# Substitutions in a minibinder against a bacterial MEDS domain-containing protein

A leucine on a strand of the target, a bacterial MEDS domain-containing protein, lay at the centre of the binding site. Hydrophobic side chains of an 84-residue minibinder gathered around it, and its backbone was hydrogen bonded to a binder loop. All structures and changes in binding described here came from computation, and none was checked by experiment.

Target sequence: MTTVPTAAPAPDPLAGIVRLGPFVGFVQRFEELIASSTRMSLFFIHSRRWRENHDAAIKAFLGREGTTLELFLPDLENHELMFSLEKHFDDGPQIPGLVVDAYRYFARLSRDFQKPVPVWLFCRYPTYSFYGFDDRAVIALYSNAVAKKDLPAFEIRTDCFMGKFLATDIEDLKKECRKRAADELEAVIEISAGG

Starting binder sequence: GPKYNPKATPEELLEFLRKRFPEDFKSPGKEALLLLKVGLAANDAAGTNELFEFPPSWTDAEYFEALQKTYPKDFADENAFDNI

Co-folded model of the target and the binder:
């Protein structure tokens, strides 16, 4: 039997991780998190299925007074990043079109709900996606396997070691991002198409 | 290197992991990532869409006890940790 001194502050076991499994297993959990939060922070390539699955919940979130949304999306004008993303996935060169769809989606939401939505357009190749909801976040890990059907994912408390690490990583990323408002994203689409 | 015992108790499994992956136990963050990898691998091998949920108060040994009970096939193979 191992005894632990009772005077020491309890560490955060598993660094604040509280749930794990496939990303598709989080559908109901995402509904709960969106409905109960006031701050949403999203970092992903396009997350089309997630946006489709939770569209009503996202709209309800934006319709509530005092809620905020911030986004991190790939920079469509960064051709090196777009080329790298296209090569990563086996289902052909659909990624830039899917990013365009994400731009349009959030531009429309920002206009429809008259909410400013800051967007950081990133140029580094992402290794994870981040879905933050107040003091909780769900992280999905991108796979190097081309045909991986579903991604491993886990939920954390953001005030723990893992949450602080990711917040620092995202803050460092901002230094290299071009910042836009979501309702300006359609202009970025036009510039990237003209280039 | 150390060999995994498929009949290990949760505490013996934790000790095995400390010997097998000593760099991962040098910080709480690296330790948590190793434990996350183990849990995700077991969940994936079970072929389920169900999440593995656990209270934030669990120790590493309690975490492994629950994993061994929830995913017994993944921990019964002496080669279970060859690919971690």

That leucine, target Leu20, was met by Leu36 and Leu40 from the binder's third helix. The loop after this helix ran along the target strand, with binder Phe52 and Phe54 forming backbone hydrogen bonds to target Leu20 and Val18, and binder Glu53 forming a salt bridge with target Arg19. Nearby, binder Ala32, Leu35, Phe54 and Tyr63 surrounded Leu14 in a target loop. Each variant carried one substitution and was compared with its parent, the best design up to that point.

## Threonine 48 to isoleucine

Binder Thr48, in the loop after the third helix, only grazed target Pro22. With isoleucine in its place, the modelled interaction got much weaker, and threonine was retained. The variant could not be placed reliably on the target. Both side chains are beta-branched, so the loss of the hydroxyl, which may have supported the loop's shape, was a possible cause.

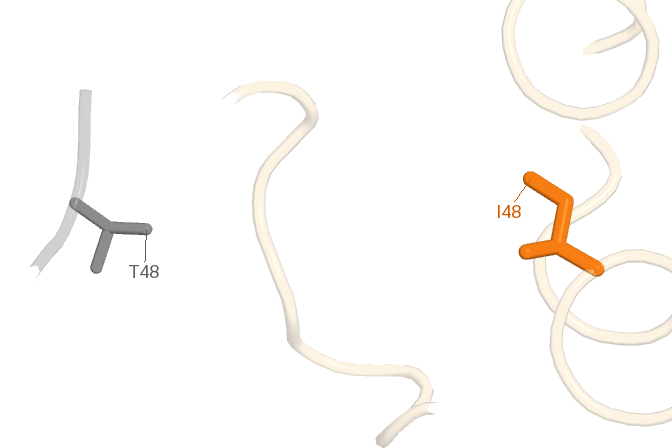
Threonine 48 to isoleucine, overlaid on the parent's pose, with the old side chain gray, the new one orange and no target residue (otherwise blue) near enough to be drawn. Dashes in these pictures mark polar contacts in a single prediction; only those that persist from model to model count as bonds in the text.

## Aspartate 60 to alanine

Asp60, in the binder's fourth helix, had no lasting contact with the target. Its substitution by alanine was predicted to stabilize the complex, and this variant became the parent. Ala60 rested against target Pro13, and binder Asn43 gained a contact with target Leu20. A nonpolar side chain probably suited the proline ring better than a carboxylate, which is costly to remove from water.

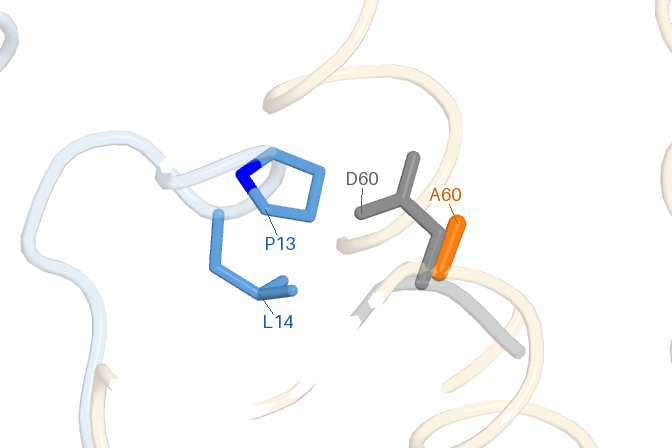
Aspartate 60 to alanine, with target Pro13 and Leu14.

## Phenylalanine 54 to isoleucine

Binder Phe54 reached from its loop to target Leu14, Ile17, Val18, Arg19 and Leu20. The modelled interaction got stronger with isoleucine, which was carried forward. Ile54 kept the backbone hydrogen bond to Val18 and all these neighbours except Ile17, while binder Leu40 lost touch with target Gly21. The contacts alone did not explain the gain, although a beta-branched residue may have favored the extended backbone that pairs with a strand.

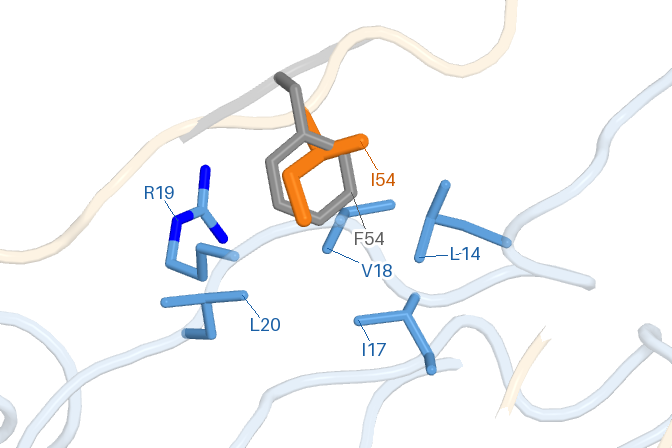
Phenylalanine 54 to isoleucine, with target Leu14, Ile17, Val18, Arg19 and Leu20.

## Glycine 39 to leucine

Gly39, in the binder's third helix, made marginal contact with target Leu20. Leucine here was predicted to destabilize the complex severely, so the parent was kept. No dependable bound arrangement emerged. The helix probably passed too close to Leu20 to leave room for a bulky side chain.

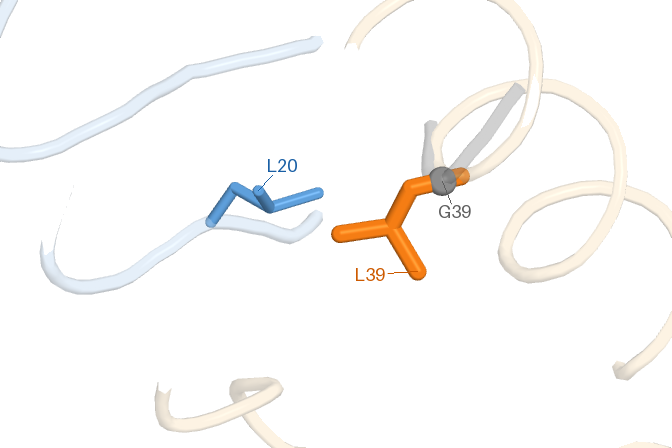
Glycine 39 to leucine, with target Leu20.

## Asparagine 49 to aspartate

The binder loop residue Asn49 brushed target Pro22, Val24 and Gly25. Changing it to aspartate left the modelled interaction about the same, and the substitution was not adopted. Asp49 made the same light contacts, suggesting that the new charge stayed largely exposed to water.

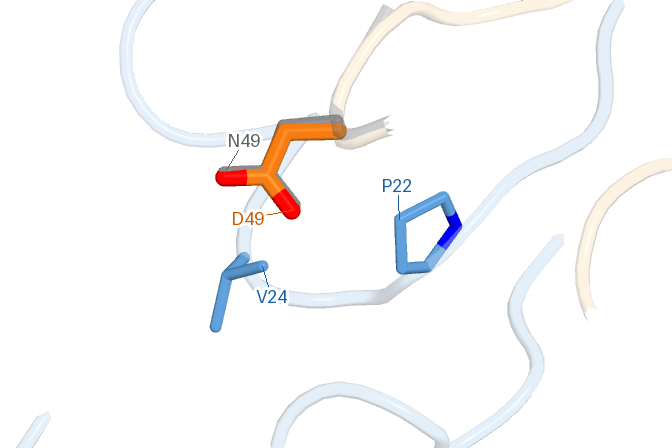
Asparagine 49 to aspartate, with target Pro22 and Val24.

## Leucine 40 to phenylalanine

From the third helix, binder Leu40 lay against target Leu20 and Pro152. The modelled interaction got weaker when phenylalanine replaced it, and leucine stayed. Phe40 retained both contacts and also reached target Ala153 and Phe154. The rigid ring may have crowded a space that leucine already filled, so that touching more of the target did not mean fitting it better.

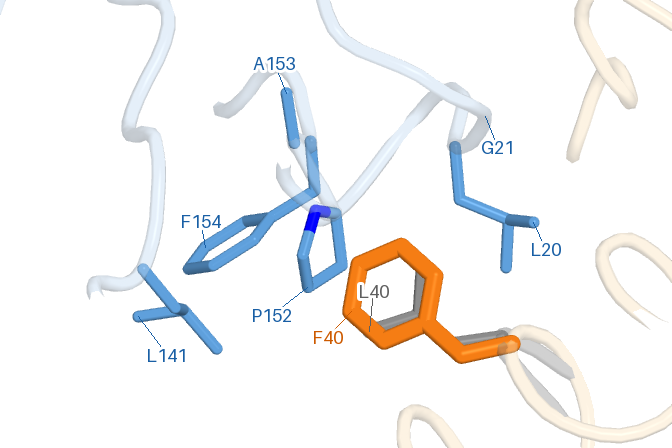
Leucine 40 to phenylalanine, with target Leu20, Gly21, Leu141, Pro152, Ala153 and Phe154.

## Tyrosine 63 to phenylalanine

Tyr63, in the binder's fourth helix, leaned on target Leu14. Phenylalanine, which lacks only the hydroxyl, was predicted to destabilize the complex greatly and was not kept. The variant had no reliable placement from which to read contacts. The hydroxyl may have made a polar interaction that organized this part of the binder, but the parent's contacts with the target did not reveal one.

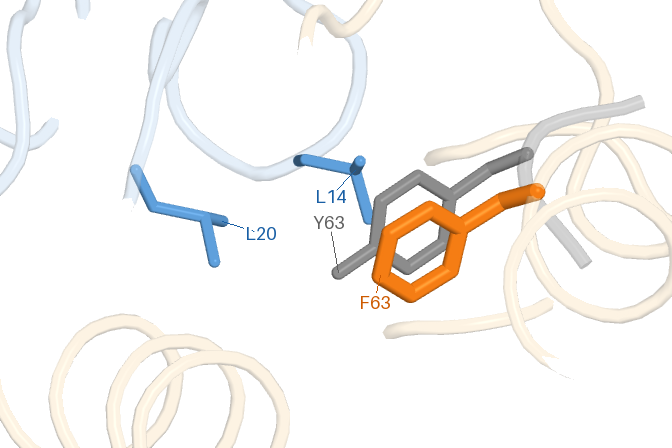
Tyrosine 63 to phenylalanine, with target Leu14 and Leu20.

## Alanine 60 to methionine

Binder Ala60 sat against target Pro13. Lengthening it to methionine had little effect on the predicted stability of the complex, and alanine remained. Met60 still touched Pro13, as binder Trp58 now did, and binder Pro56 gained packing and a backbone hydrogen bond with target Asp12. Since these additions brought no clear advantage, the earlier gain at position 60 probably owed more to nonpolar character than to size.

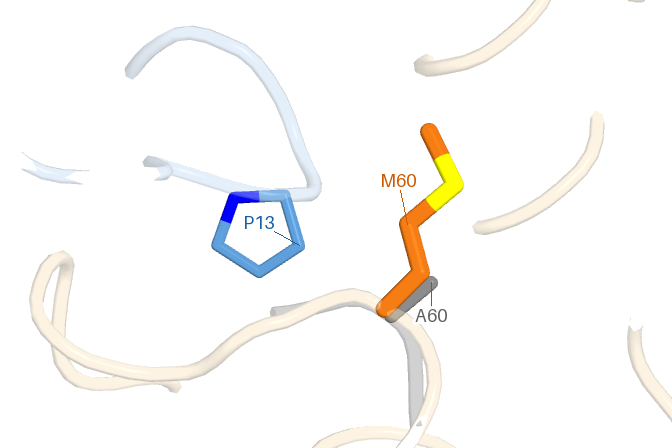
Alanine 60 to methionine, with target Pro13.

## Leucine 35 to phenylalanine

Leu35, in the binder's third helix, contacted target Pro13 and Leu14. The modelled interaction was essentially unchanged by phenylalanine, so the parent stood. Phe35 met the same residues, and this stretch of target loop appeared to accept an aromatic ring as readily as an aliphatic chain.

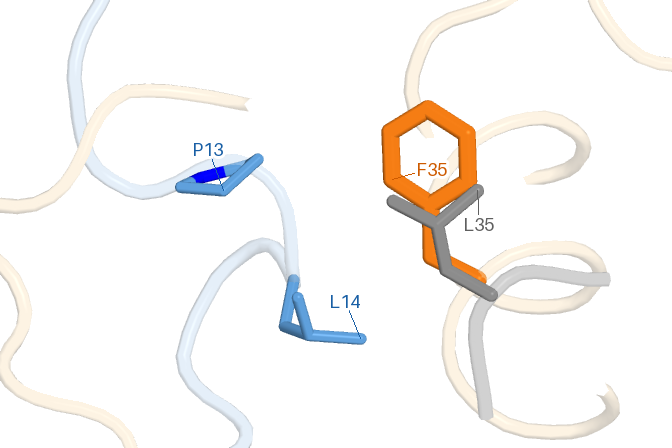
Leucine 35 to phenylalanine, with target Pro13 and Leu14.

## Aspartate 74 to phenylalanine

Asp74 lay in the binder's fifth helix and made no consistent contact with the target. With phenylalanine there, the modelled interaction got stronger, and the variant became the parent. Phe74 had no regular partner on the target either, so the contacts left this result unexplained. An indirect effect on the binder's own packing or charge was possible.

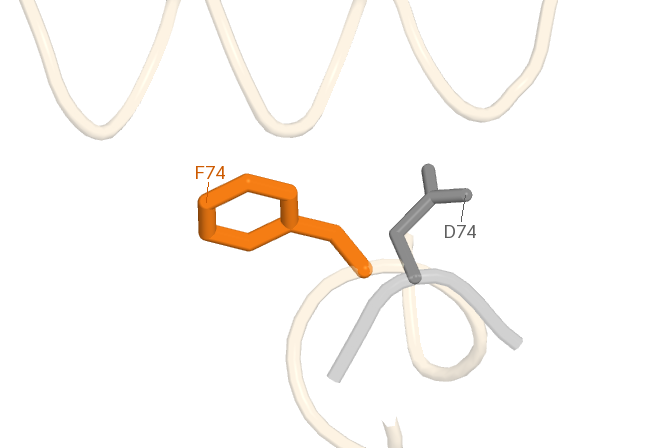
Aspartate 74 to phenylalanine, with no target residue near enough to be drawn.

## Leucine 35 to methionine

In the new parent, binder Leu35 still lay against target Pro13 and Leu14. Methionine was predicted neither to stabilize nor to destabilize the complex appreciably, and it was not carried forward. Met35 preserved both contacts, consistent with a position that demanded no particular side-chain shape.

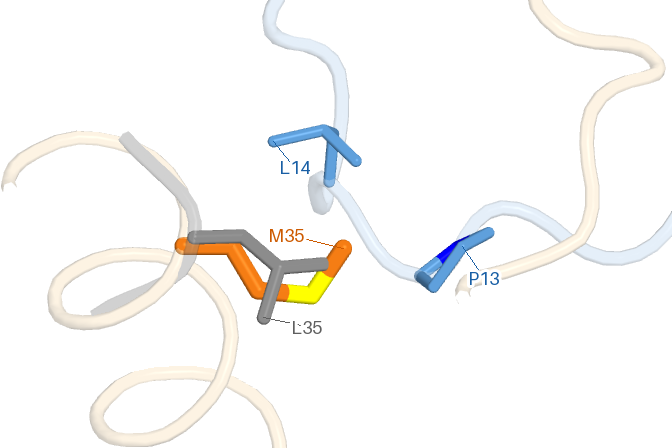
Leucine 35 to methionine, with target Pro13 and Leu14.

## Asparagine 49 to aspartate in the Phe74 parent

Binder Asn49, still in light contact with target Pro22, Val24 and Gly25, was again changed to aspartate. The modelled interaction held at about the parent's strength, and asparagine was retained. This time Asp49 lay near target Asp150. Like charges repel, but water or movement of the loop may have softened any penalty.

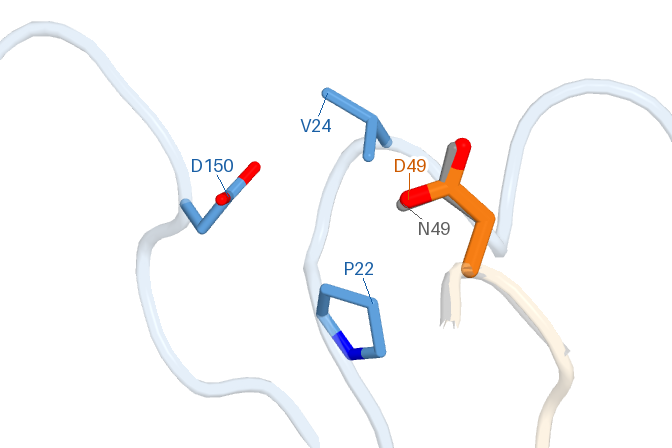
Asparagine 49 to aspartate, with target Pro22, Val24 and Asp150.

## Tryptophan 58 to isoleucine

Trp58, in the binder loop leading to the fourth helix, skimmed target Pro13. Substituting isoleucine made no clear difference to predicted stability, and the parent was kept. Ile58 lightly touched target Pro13 and Leu14, while binder Ala32 gained contact with target Ala15 and binder Ile54 with target Ile17. The large indole ring therefore seemed to contribute little that a smaller hydrophobic group could not.

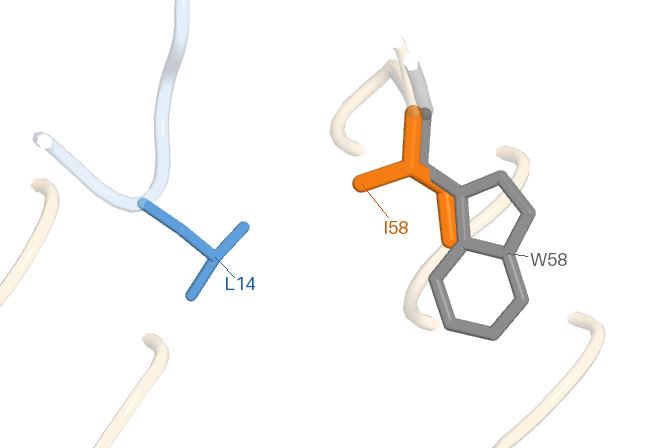
Tryptophan 58 to isoleucine, with target Leu14.

## Glycine 29 to serine

Gly29, early in the binder's third helix, was just within reach of target Phe161 and Met162. The serine variant was predicted to form about as stable a complex as the parent and was set aside. Ser29 settled against Phe161. There appeared to be room for a small side chain, though a polar one probably gained little from this nonpolar surface.

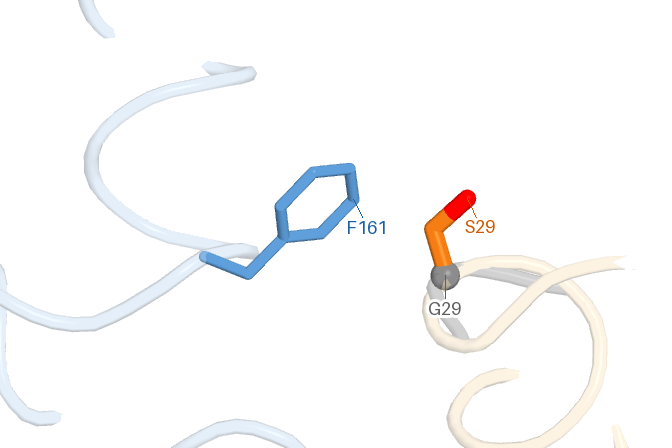
Glycine 29 to serine, with target Phe161.

## Leucine 51 to phenylalanine

The binder loop residue Leu51 covered target Gly21, Gly25 and Phe26. Phenylalanine left the modelled interaction much as it had been, so leucine stayed. Phe51 kept Phe26 but exchanged the glycines for target Arg19. Binder Ile54 lost its contact with Arg19, and binder Asn49 gained a firmer one with target Val24. These gains and losses may have roughly cancelled.

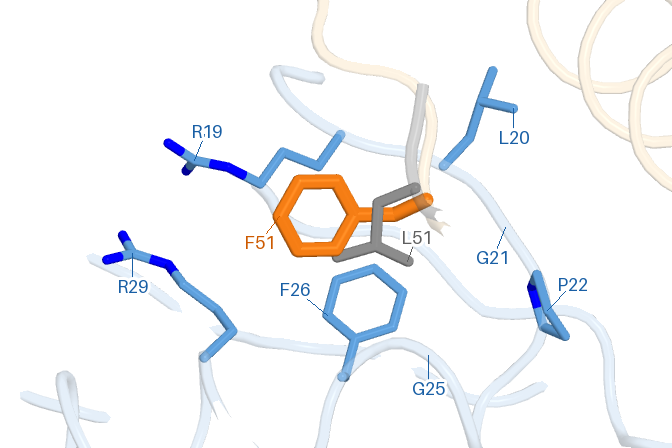
Leucine 51 to phenylalanine, with target Arg19, Leu20, Gly21, Pro22, Gly25, Phe26 and Arg29.

## Threonine 48 to leucine

Binder Thr48 still made only glancing contact with target Pro22. A large destabilization of the complex was predicted for leucine, and the substitution was dropped. As with isoleucine, the binder had no trustworthy position on the target. Two differently branched hydrophobic residues had thus behaved alike, suggesting that the loop depended on threonine's hydroxyl, its smaller size or both.

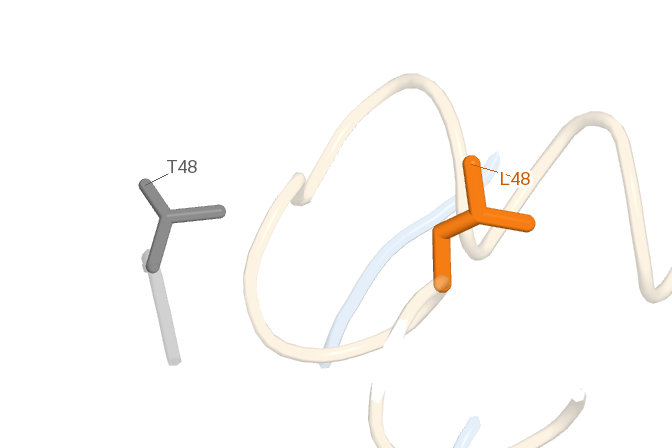
Threonine 48 to leucine, overlaid on the parent's pose, with no target residue near enough to be drawn.

## Leucine 35 to glycine

Substituting glycine for binder Leu35 removed the side chain that lay against target Pro13 and Leu14. The modelled interaction stayed about as strong, and the parent was retained. Gly35 only grazed Leu14. Binder Trp58 and Tyr63 closed on Pro13 as Ala60 lost it, and binder Asn49 settled against target Val24. Neighbours may have compensated, but together with the phenylalanine and methionine variants, this suggested that the side chain at position 35 mattered little.

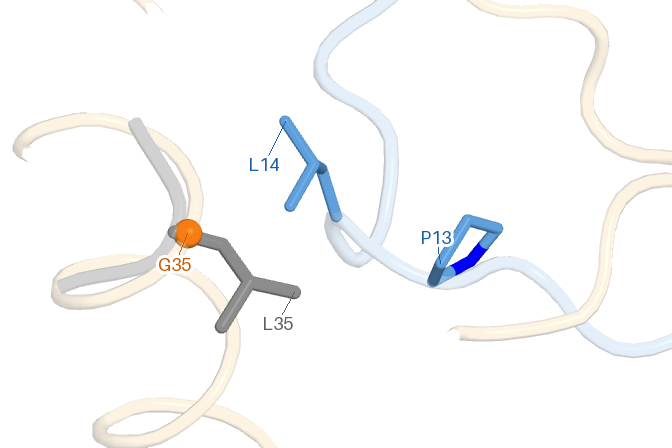
Leucine 35 to glycine, with target Pro13 and Leu14.

## The final design and what the target favored

The best design combined aspartate 60 to alanine, phenylalanine 54 to isoleucine and aspartate 74 to phenylalanine. Its modelled interaction was much stronger than that of the starting binder, and its interface was predicted with confidence.

Final binder sequence: GPKYNPKATPEELLEFLRKRFPEDFKSPGKEALLLLKVGLAANDAAGTNELFEIPPSWTAAEYFEALQKTYPKFFADENAFDNI

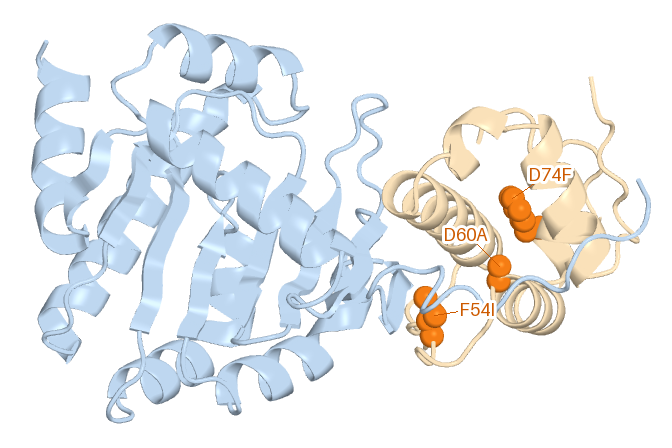
The final complex, with the target pale blue, the binder pale orange and the substituted side chains Ala60, Ile54 and Phe74 as orange spheres.

The predictions favored a closely fitted hydrophobic surface around target Leu20 and Leu14, together with backbone pairing along the target strand. In the binder's third helix, Leu36 and Leu40 covered Leu20, Ala32 met Leu14, and Leu33 reached target Met162. In the binder loop, Phe52 and Ile54 supplied the backbone hydrogen bonds and Glu53 the acidic partner for target Arg19. Isoleucine was preferred to phenylalanine at position 54, whereas position 51 accepted leucine or phenylalanine. Beside target Pro13, binder position 60 favored a nonpolar residue, short or long. Away from the interface, phenylalanine was preferred to aspartate at position 74 for reasons that remained unclear.

Binder positions 29, 35, 49 and 58 tolerated the substitutions tried without benefiting from them. The predictions argued against bulk at Gly39, phenylalanine at position 40, larger hydrophobic residues at Thr48 and removal of the hydroxyl from Tyr63.